# Nanobody changes against a Methylorubrum plasmid stabilization protein

The target is a plasmid stabilization system protein from Methylorubrum, possibly a single domain of it: MIVVFTAEAEADLERIGDFIAQDNPRRAVSFVTELVERCLRLAEFPEGFPLVPLYADSGVRRRSYSSYLIFYRVRGERIEILHVMSGVRDWKSLLFPD

The starting nanobody, numbered sequentially rather than by an antibody scheme, is: QVQLVESGGGLVQAGGSLRLSCAASGSIALIKETGWYRQAPGKERELVAAIDFFRIINYADSVKGRFTISRDNAKNTVYLQMNSLKPEDTAVYYCNFELWTSIGGKPPREDYWGKGTPVTVSS

Co-folded model of the target and the binder:
Amino acid sequence: MIVVFTAEAEADLERIGDFIAQDNPRRAVSFVTELVERCLRLAEFPEGFPLVPLYADSGVRRRSYSSYLIFYRVRGERIEILHVMSGVRDWKSLLFPD
Amino acid sequence: QVQLVESGGGLVQAGGSLRLSCAASGSIALIKETGWYRQAPGKERELVAAIDFFRIINYADSVKGRFTISRDNAKNTVYLQMNSLKPEDTAVYYCNFELWTSIGGKPPREDYWGKGTPVTVSS
Repeated sequence: MIVVFTAEAEADLERIGDFIAQDNPRRAVSFVTELVERCLRLAEFPEGFPLVPLYADSGVRRRSYSSYLIFYRVRGERIEILHVMSGVRDWKSLLFPD
Repeated sequence: QVQLVESGGGLVQAGGSLRLSCAASGSIALIKETGWYRQAPGKERELVAAIDFFRIINYADSVKGRFTISRDNAKNTVYLQMNSLKPEDTAVYYCNFELWTSIGGKPPREDYWGKGTPVTVSS
């Protein structure tokens, strides 16, 4: 199992780091590192977190960490990190625009 | 596997400029840090410039103010703009990509190195 990050997920992580770094650059580094490690460890338990409610047919799963949500999908031998964002954002419209 | 392709080296007169590029090909994991090292004959390889995921940049003191590192995440490419070149900058320049790896605990270092591009600065 290999964890891969979409361009969108990479941009999400950069934005989270930039937001935190406004007040505390060291915490931005440590927290984004924690998020990346949580993403990478999904390879240990690919189906360990629930499918997104009402969108189970999409195959998209959701893991929480702190106030953030990690959205991912298992595709063959890959775990695709689709987005990482604050749980207060309208992630439904971003991930499921229909 | 990741392959690195360096370009932009060559011969230039002192005071001149060169721009090095290093592109990573293949499926790559998230880039933790990337940068440039150099090795002159009879010397150890030394850091020139590095930029990490958080865009924190580290320059060798000898190149500060003259060299600028940048990267293009969409192309997985790192650049080194070298201005006001001196004969002392003559070396083989190597790009390096350090990737975040999938690990519980001890990260194996997942480093990739270019084959090197020679830079010669004539007086």

All structures and binding effects described here are computed, and none is measured.

## The CDR loops and the target's helices

The first mutant changes the nanobody's phenylalanine 54 to glycine and serine 102 to glutamate, and predicted binding is far weaker. In the starting design, Phe54 of CDR2 rests against target Val29 and Val32, while Ser102 of CDR3 lies against target Leu40. Glycine removes the ring and glutamate brings a charge to a hydrophobic neighbor. Either could hurt, and the mutant has no reliable pose to help tell them apart.

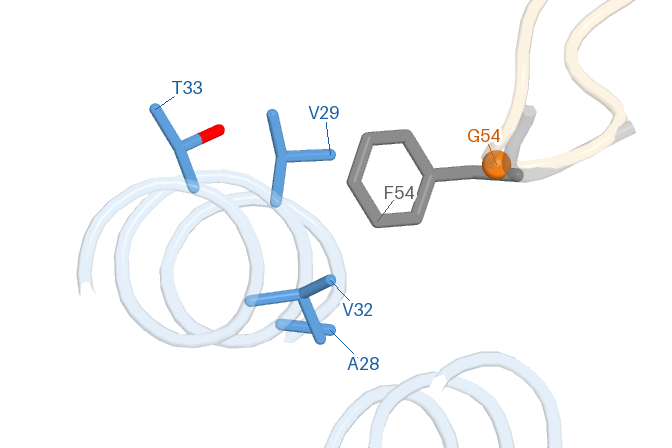
Phenylalanine 54 to glycine, overlaid on the earlier pose near target Val29 and Val32, with the old side chain gray, the new residue orange and target residues blue. Each close-up shows one of several predicted models, with close polar atoms joined by dashes; only those that persist from model to model count as bonds in the text.

Next, leucine 30 goes to histidine, phenylalanine 54 to tyrosine, threonine 101 to leucine and glycine 104 to histidine. Computed binding drops sharply. Leu30 of CDR1 normally sits among target Phe5, Glu10 and Val36, whereas Thr101 only grazes target Leu40 and Gly104 has no lasting contact. The mutant's placement is uncertain, but I suspect the polar groups added at 30 and 54, which both face greasy surface.

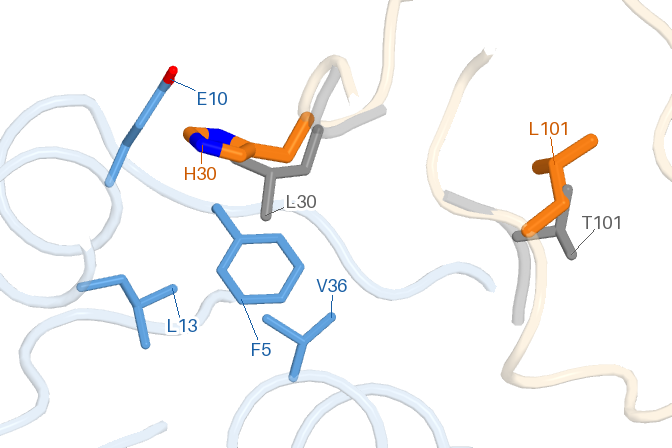
Leucine 30 to histidine and threonine 101 to leucine, overlaid on the earlier pose with target Phe5, Glu10, Leu13 and Val36.

Changing only leucine 30 to phenylalanine ranks worse than the starting design. The seat among target Phe5, Glu10 and Val36 gives way to an ill-defined complex. Since both side chains are hydrophobic, shape probably matters here, with a branched aliphatic group fitting better than a larger, flat ring.

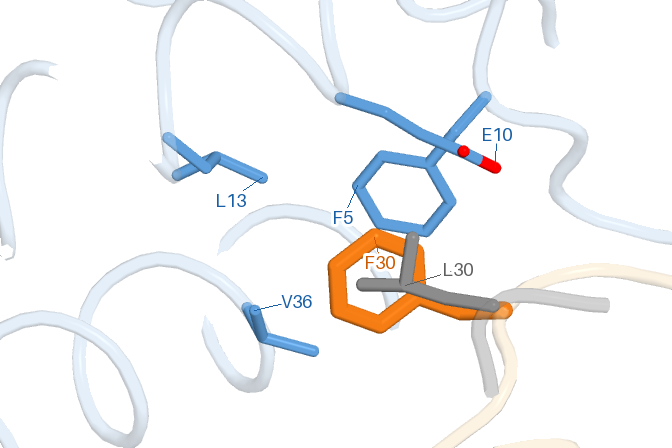
Leucine 30 to phenylalanine beside target Phe5, Glu10, Leu13 and Val36.

With threonine 101 changed to glutamate, predicted affinity falls. The threonine merely brushes target Leu40, yet the mutant cannot be placed with confidence. So light a contact does not explain the loss.

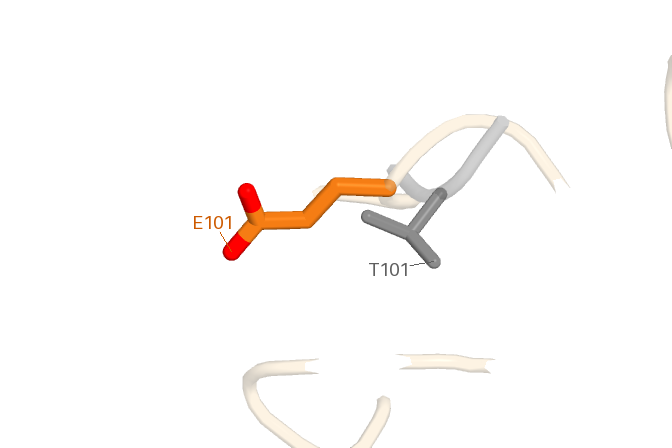
Threonine 101 to glutamate, with no target residue near enough to draw.

Arginine 55 to asparagine is disfavored by the calculation. From CDR2, the arginine forms salt bridges with target Glu14 and Asp18, and without it no dependable pose emerges. Asparagine is short and neutral, so it presumably lacks both the reach and the charge for this acidic patch. The starting design remains the current lead.

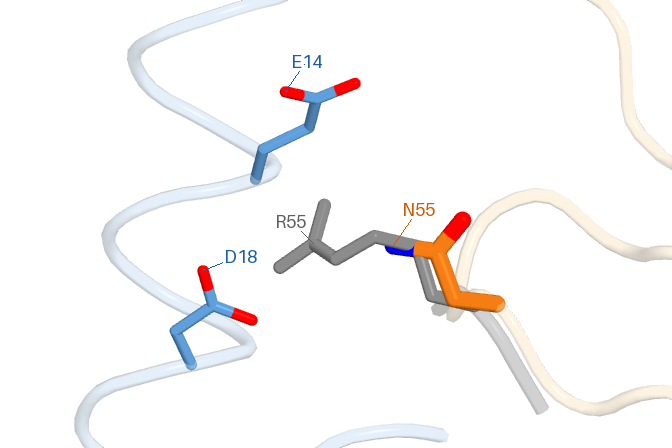
Arginine 55 to asparagine near target Glu14 and Asp18.

## CDR1, CDR3 and the surface around target Leu40

One mutant combines alanine 29 to serine, lysine 32 to arginine, serine 102 to alanine and aspartate 111 to asparagine. Predicted binding is stronger, and it becomes the current lead. Where Ala29 had no stable contact, Ser29 lightly touches target Val3 and Leu40. Ala102 keeps the contact with target Leu40, which may suit a methyl group better than a hydroxyl. Positions 32 and 111 stay clear of the target, although removing the aspartate could help against an acidic surface. No single change can be credited.

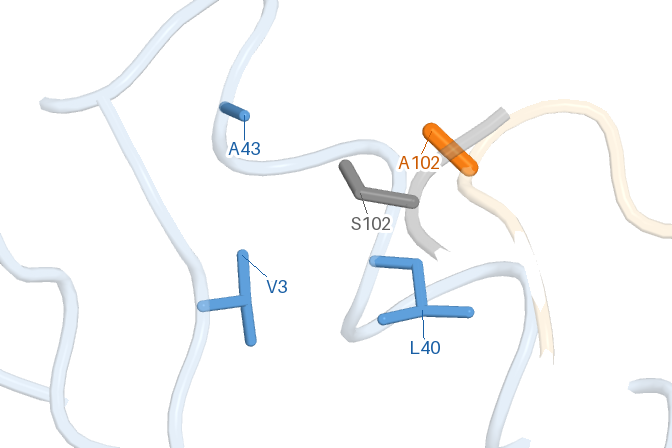
Serine 102 to alanine with target Val3, Leu40 and Ala43.

On that background, threonine 34 goes to methionine and proline 108 to glutamine. Computed binding goes up a great deal, and both are carried forward. Neither position holds a contact with the target before or after. Instead, the nanobody's Pro107 settles against target Leu40 and Arg41, while its Phe53 lets go of target Val32. The effect looks indirect. Methionine may support CDR3 from within, or losing Pro108 may let the loop bend differently, but the two are not tested separately.

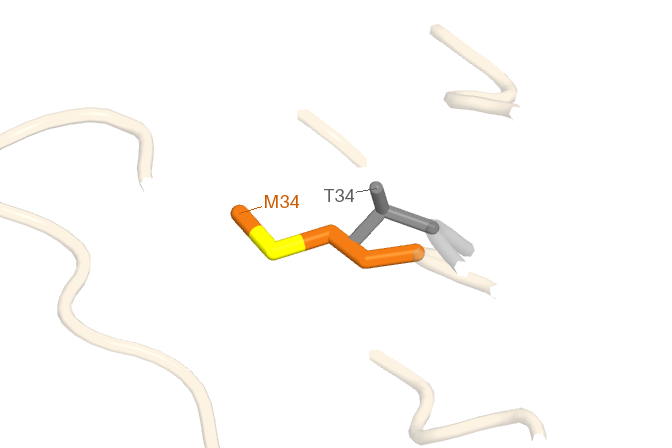
Threonine 34 to methionine, with no target residue within drawing range.

Isoleucine 103 to valine leaves predicted affinity about the same, and the current lead keeps its isoleucine. Neither side chain engages the target steadily, so trimming one carbon from this CDR3 position has little interface to disturb.

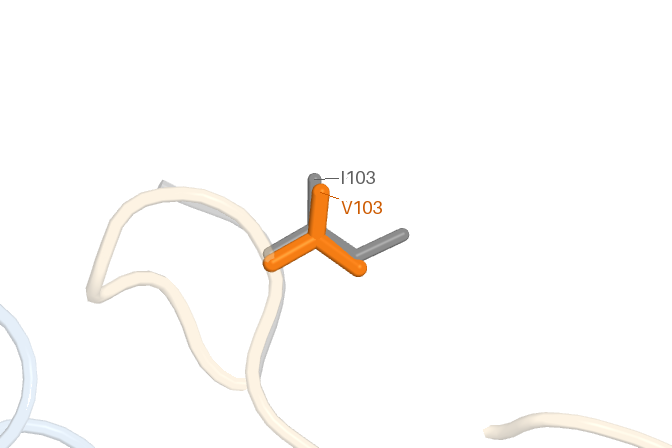
Isoleucine 103 to valine, with no target residue close enough to show.

Proline 107 to threonine ranks worse. The proline lies across Glu37, Leu40 and Arg41 on a target helix, but threonine retains only Leu40, and the nanobody's Trp100 loses its own contact with that leucine. The proline ring probably both covers the nonpolar stems of the charged residues and stiffens the loop so that its neighbors stay in place.

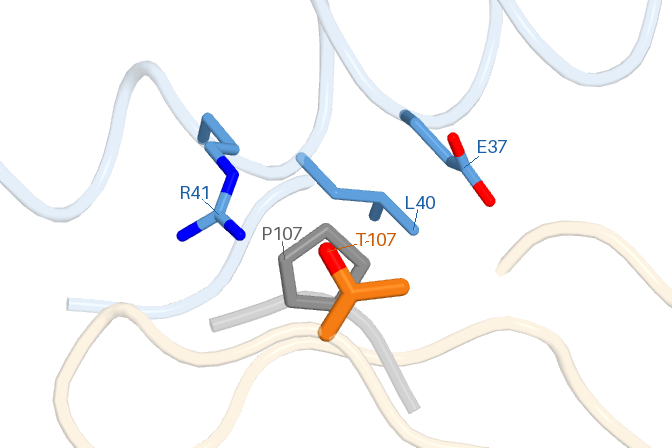
Proline 107 to threonine against target Glu37, Leu40 and Arg41.

## The target's strands and the neighboring loop positions

Serine 27 to threonine, serine 29 to aspartate, phenylalanine 54 to proline and arginine 109 to valine come in together, and predicted affinity falls steeply. In the current lead, Ser27 hydrogen bonds to target Arg78, and Ser29 to the backbone of target Val3, both on strands. Their replacements lose these bonds. Pro54 leaves target Val29 and Val32 for Glu14 and Gly17, and position 109 has no firm contact either way.

The nanobody's Phe53 regains target Val32 and its Trp100 reaches target Thr33, but that evidently does not compensate. Losing the strand bonds and the aromatic cover over the valines could each contribute.

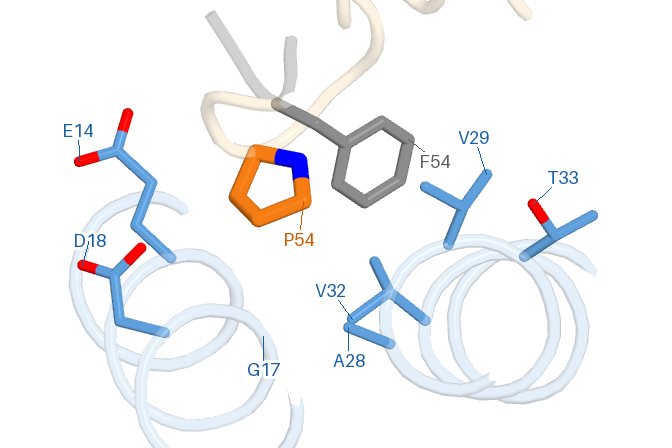
Phenylalanine 54 to proline with target Glu14, Gly17, Val29 and Val32.

When glutamate 33 becomes serine, computed binding goes up, and this mutant takes over as the current lead. Neither residue makes a persistent contact with the target, so the contacts offer no explanation. Removing a negative charge from CDR1, or changing how the loops sit together, are possibilities only.

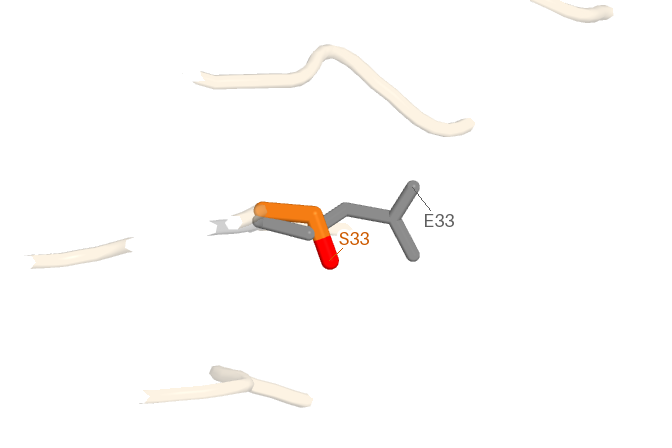
Glutamate 33 to serine, with no target residue near enough to appear.

Threonine 101 to glutamate is tried again, now in the current lead. It is favored by the calculation and is kept. Both side chains only skim target Leu40, so no new interaction accounts for the gain. The same change ranked worse in the starting design, which suggests that its effect depends on the surrounding loops. It also warns against a simple rule that less negative charge is always better.

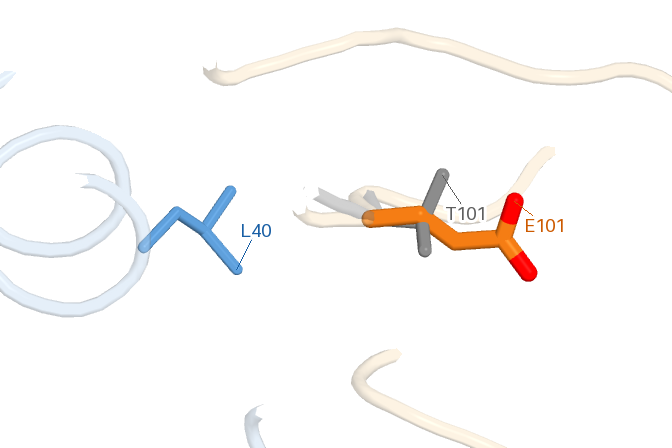
Threonine 101 to glutamate next to target Leu40.

## CDR2 and the edge of the CDR3 site

Phenylalanine 53 to leucine gives weaker predicted binding. The ring lies on Leu13 and Glu14 of a target helix, whereas leucine contacts Glu10 and Glu14 and leaves Leu13 behind. The nanobody's Trp100 picks up target Thr33, without rescuing the mutant. The smaller side chain seems to trade a good hydrophobic partner for a more polar one.

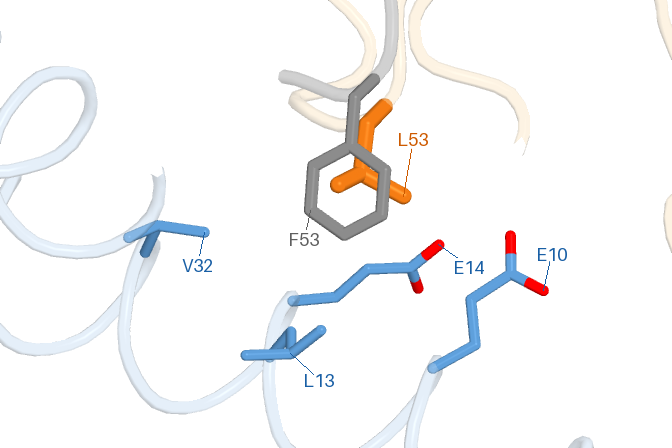
Phenylalanine 53 to leucine among target Glu10, Leu13, Glu14 and Val32.

The next mutant carries serine 29 to aspartate, phenylalanine 53 to threonine, glutamate 101 to aspartate and glycine 105 to phenylalanine. It ranks far worse, and no trustworthy pose is found. The changes at 29 and 53 put at risk the hydrogen bond to target Val3 and the packing on target Leu13 and Glu14. Gly105 passes close to target Leu40, Arg41, Ala43 and Glu44, where a ring might not fit. Glu101 has only its faint contact with target Leu40 to lose, but blame cannot be assigned among them.

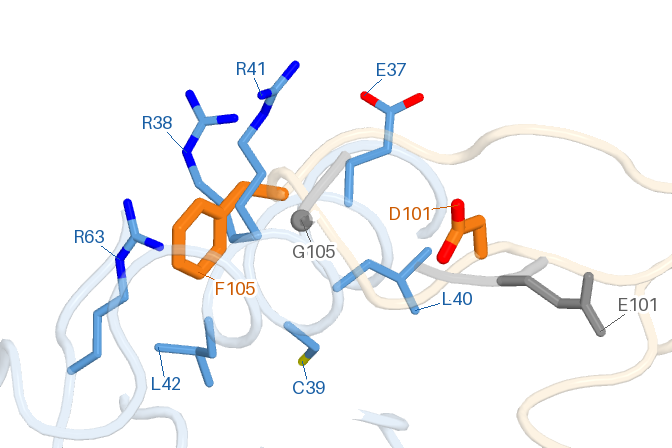
Glycine 105 to phenylalanine and glutamate 101 to aspartate, overlaid on the earlier pose near target Glu37, Leu40 and Arg41.

Alanine 102 to tyrosine makes no real difference to computed binding, so alanine stays. Tyrosine keeps target Leu40 and spreads over Arg41, Ala43 and Glu44 as well. There is apparently room for a ring here, but covering this partly charged surface may cost as much in displaced water as it gains in packing.

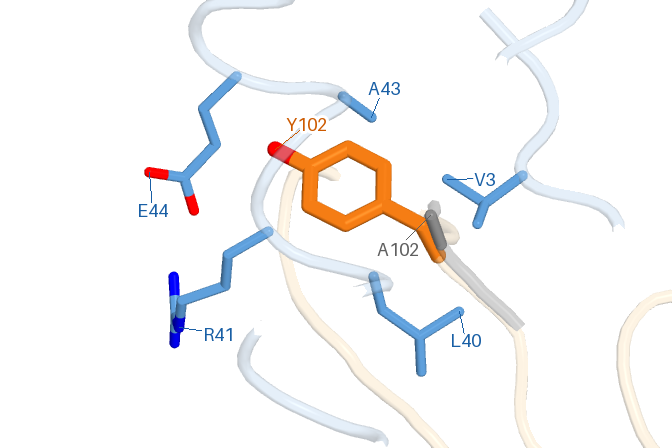
Alanine 102 to tyrosine with target Leu40, Arg41, Ala43 and Glu44.

## CDR1 and the patch around target Phe5

Serine 27 to arginine, leucine 30 to methionine, alanine 102 to tyrosine and arginine 109 to lysine are combined, and computed binding goes down. Ser27, by now only grazing target Ile2 and Arg78, gives way to an arginine that leans on Ile2. Met30 keeps target Phe5 and Glu10 but loses Val36. Tyr102 covers target Leu40, Arg41 and Ala43, and Lys109 drops the arginine's faint contact with target Thr33. As the tyrosine is neutral alone, the loss probably involves the other changes, with the poorer fit at 30 a reasonable candidate.

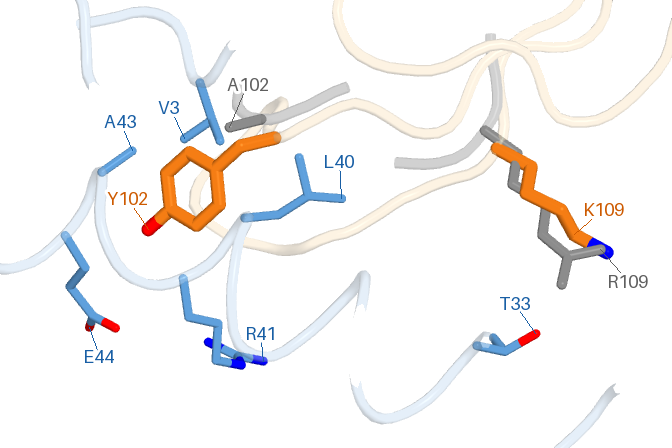
Alanine 102 to tyrosine and arginine 109 to lysine, with target Thr33, Leu40, Arg41 and Ala43.

With serine 29 changed to lysine and leucine 30 to serine, predicted binding is much weaker. The original pair supplies the hydrogen bond to the backbone of target Val3 and the packing on target Phe5, Glu10 and Val36, and the mutant has no well-defined pose. A long, charged lysine is an unlikely stand-in for a short hydroxyl side chain, and serine offers little to a hydrophobic patch. Both may contribute.

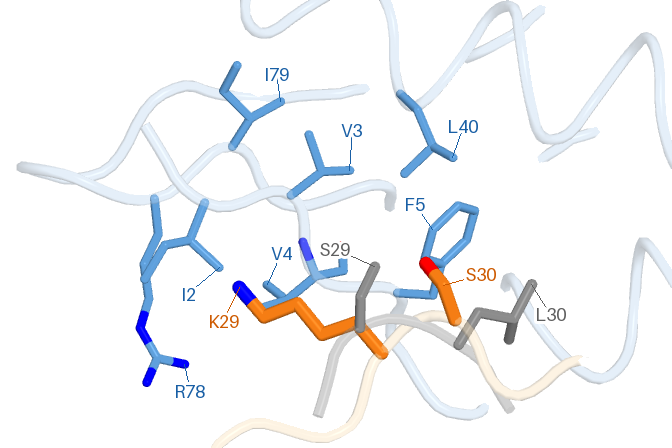
Leucine 30 to serine and serine 29 to lysine, overlaid on the earlier pose near target Val3, Phe5 and Leu40.

Another mutant brings serine 27 to arginine, leucine 30 to tyrosine, phenylalanine 53 to methionine and arginine 109 to tryptophan. The calculation strongly disfavors it and leaves its position on the target unresolved. Ser27 and Arg109 are peripheral, whereas Leu30 and Phe53 pack around target Phe5 and Leu13, respectively. A ring at 30 and the loss of the ring at 53 have each ranked worse alone, making these the likelier causes.

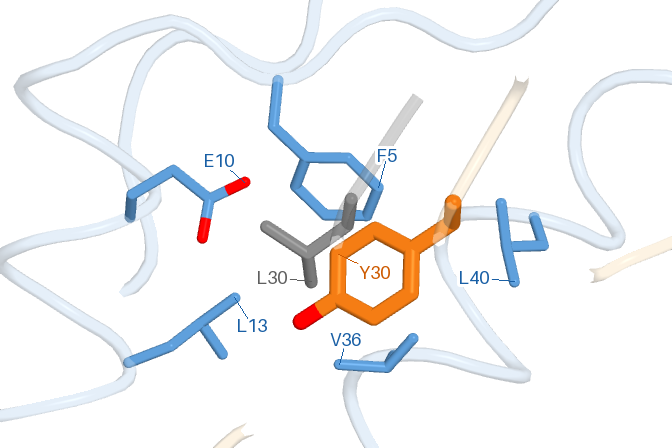
Leucine 30 to tyrosine beside target Phe5, Glu10, Leu13 and Val36.

Leucine 30 to glycine, on its own, sends predicted affinity far down. Nothing is left to fill the space among target Phe5, Glu10 and Val36, and no convincing complex forms. Glycine may also loosen CDR1. Together with the phenylalanine mutant, this suggests an anchor that needs a hydrophobic side chain of about leucine's size and shape.

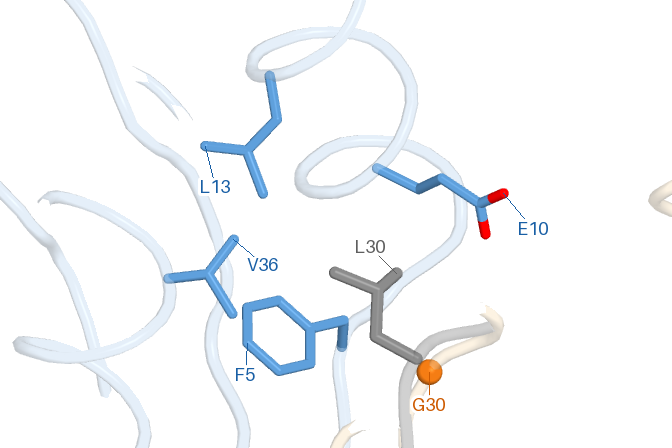
Leucine 30 to glycine, overlaid on the earlier pose with target Phe5, Glu10, Leu13 and Val36.

## The whole interface

The best design overall is the lead that acquired Glu101. It ranks far better than the start, and its interface is predicted with confidence. It differs by Ser29, Arg32, Ser33, Met34, Glu101, Ala102, Gln108 and Asn111.

Its sequence is: QVQLVESGGGLVQAGGSLRLSCAASGSISLIRSMGWYRQAPGKERELVAAIDFFRIINYADSVKGRFTISRDNAKNTVYLQMNSLKPEDTAVYYCNFELWEAIGGKPQRENYWGKGTPVTVSS

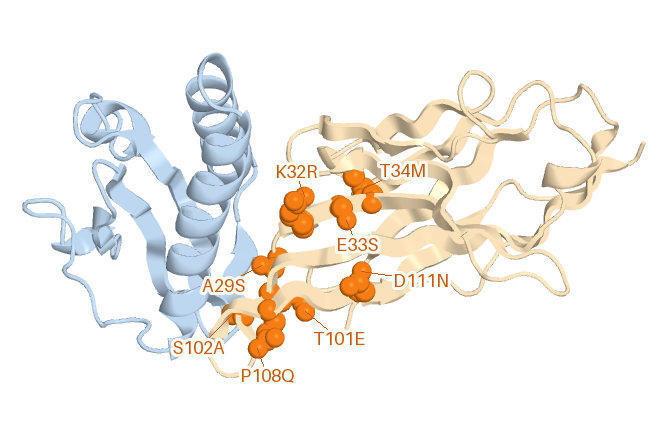
The final complex, with the target pale blue, the nanobody pale orange and the side chains that differ from the start as orange spheres.

The predictions favor a binder that covers the target's hydrophobic patches with well-fitted side chains. In CDR1, that means leucine at 30 against target Phe5, Glu10 and Val36, next to a small serine at 29 that hydrogen bonds to the backbone of target Val3. In CDR2, they favor phenylalanine at 53 over target Leu13 and Glu14. Phenylalanine at 54 covers target Val29 and Val32, though it is only ever replaced alongside other changes.

The target's acidic Glu14 calls for positive charge and hydrogen bond donors. Nanobody Arg55 forms a salt bridge with it, supported in the final model by another from framework Arg71 and a hydrogen bond from framework Asn73. In CDR3, Trp100 rests on target Val36, alanine suffices at 102 against target Leu40, and proline at 107 spans target Glu37, Leu40 and Arg41.

The calculations argue against enlarging or removing the side chain at 30, giving up the ring at 53, neutralizing 55 or replacing the proline at 107. Charged residues at 29 appear only in combined mutants that rank far worse, and extra contact area at 102 brings no predicted gain. The favored changes lie largely at or beyond the rim of the interface, so such positions are worth exploring while the anchors are kept, and worth retesting once their surroundings have changed.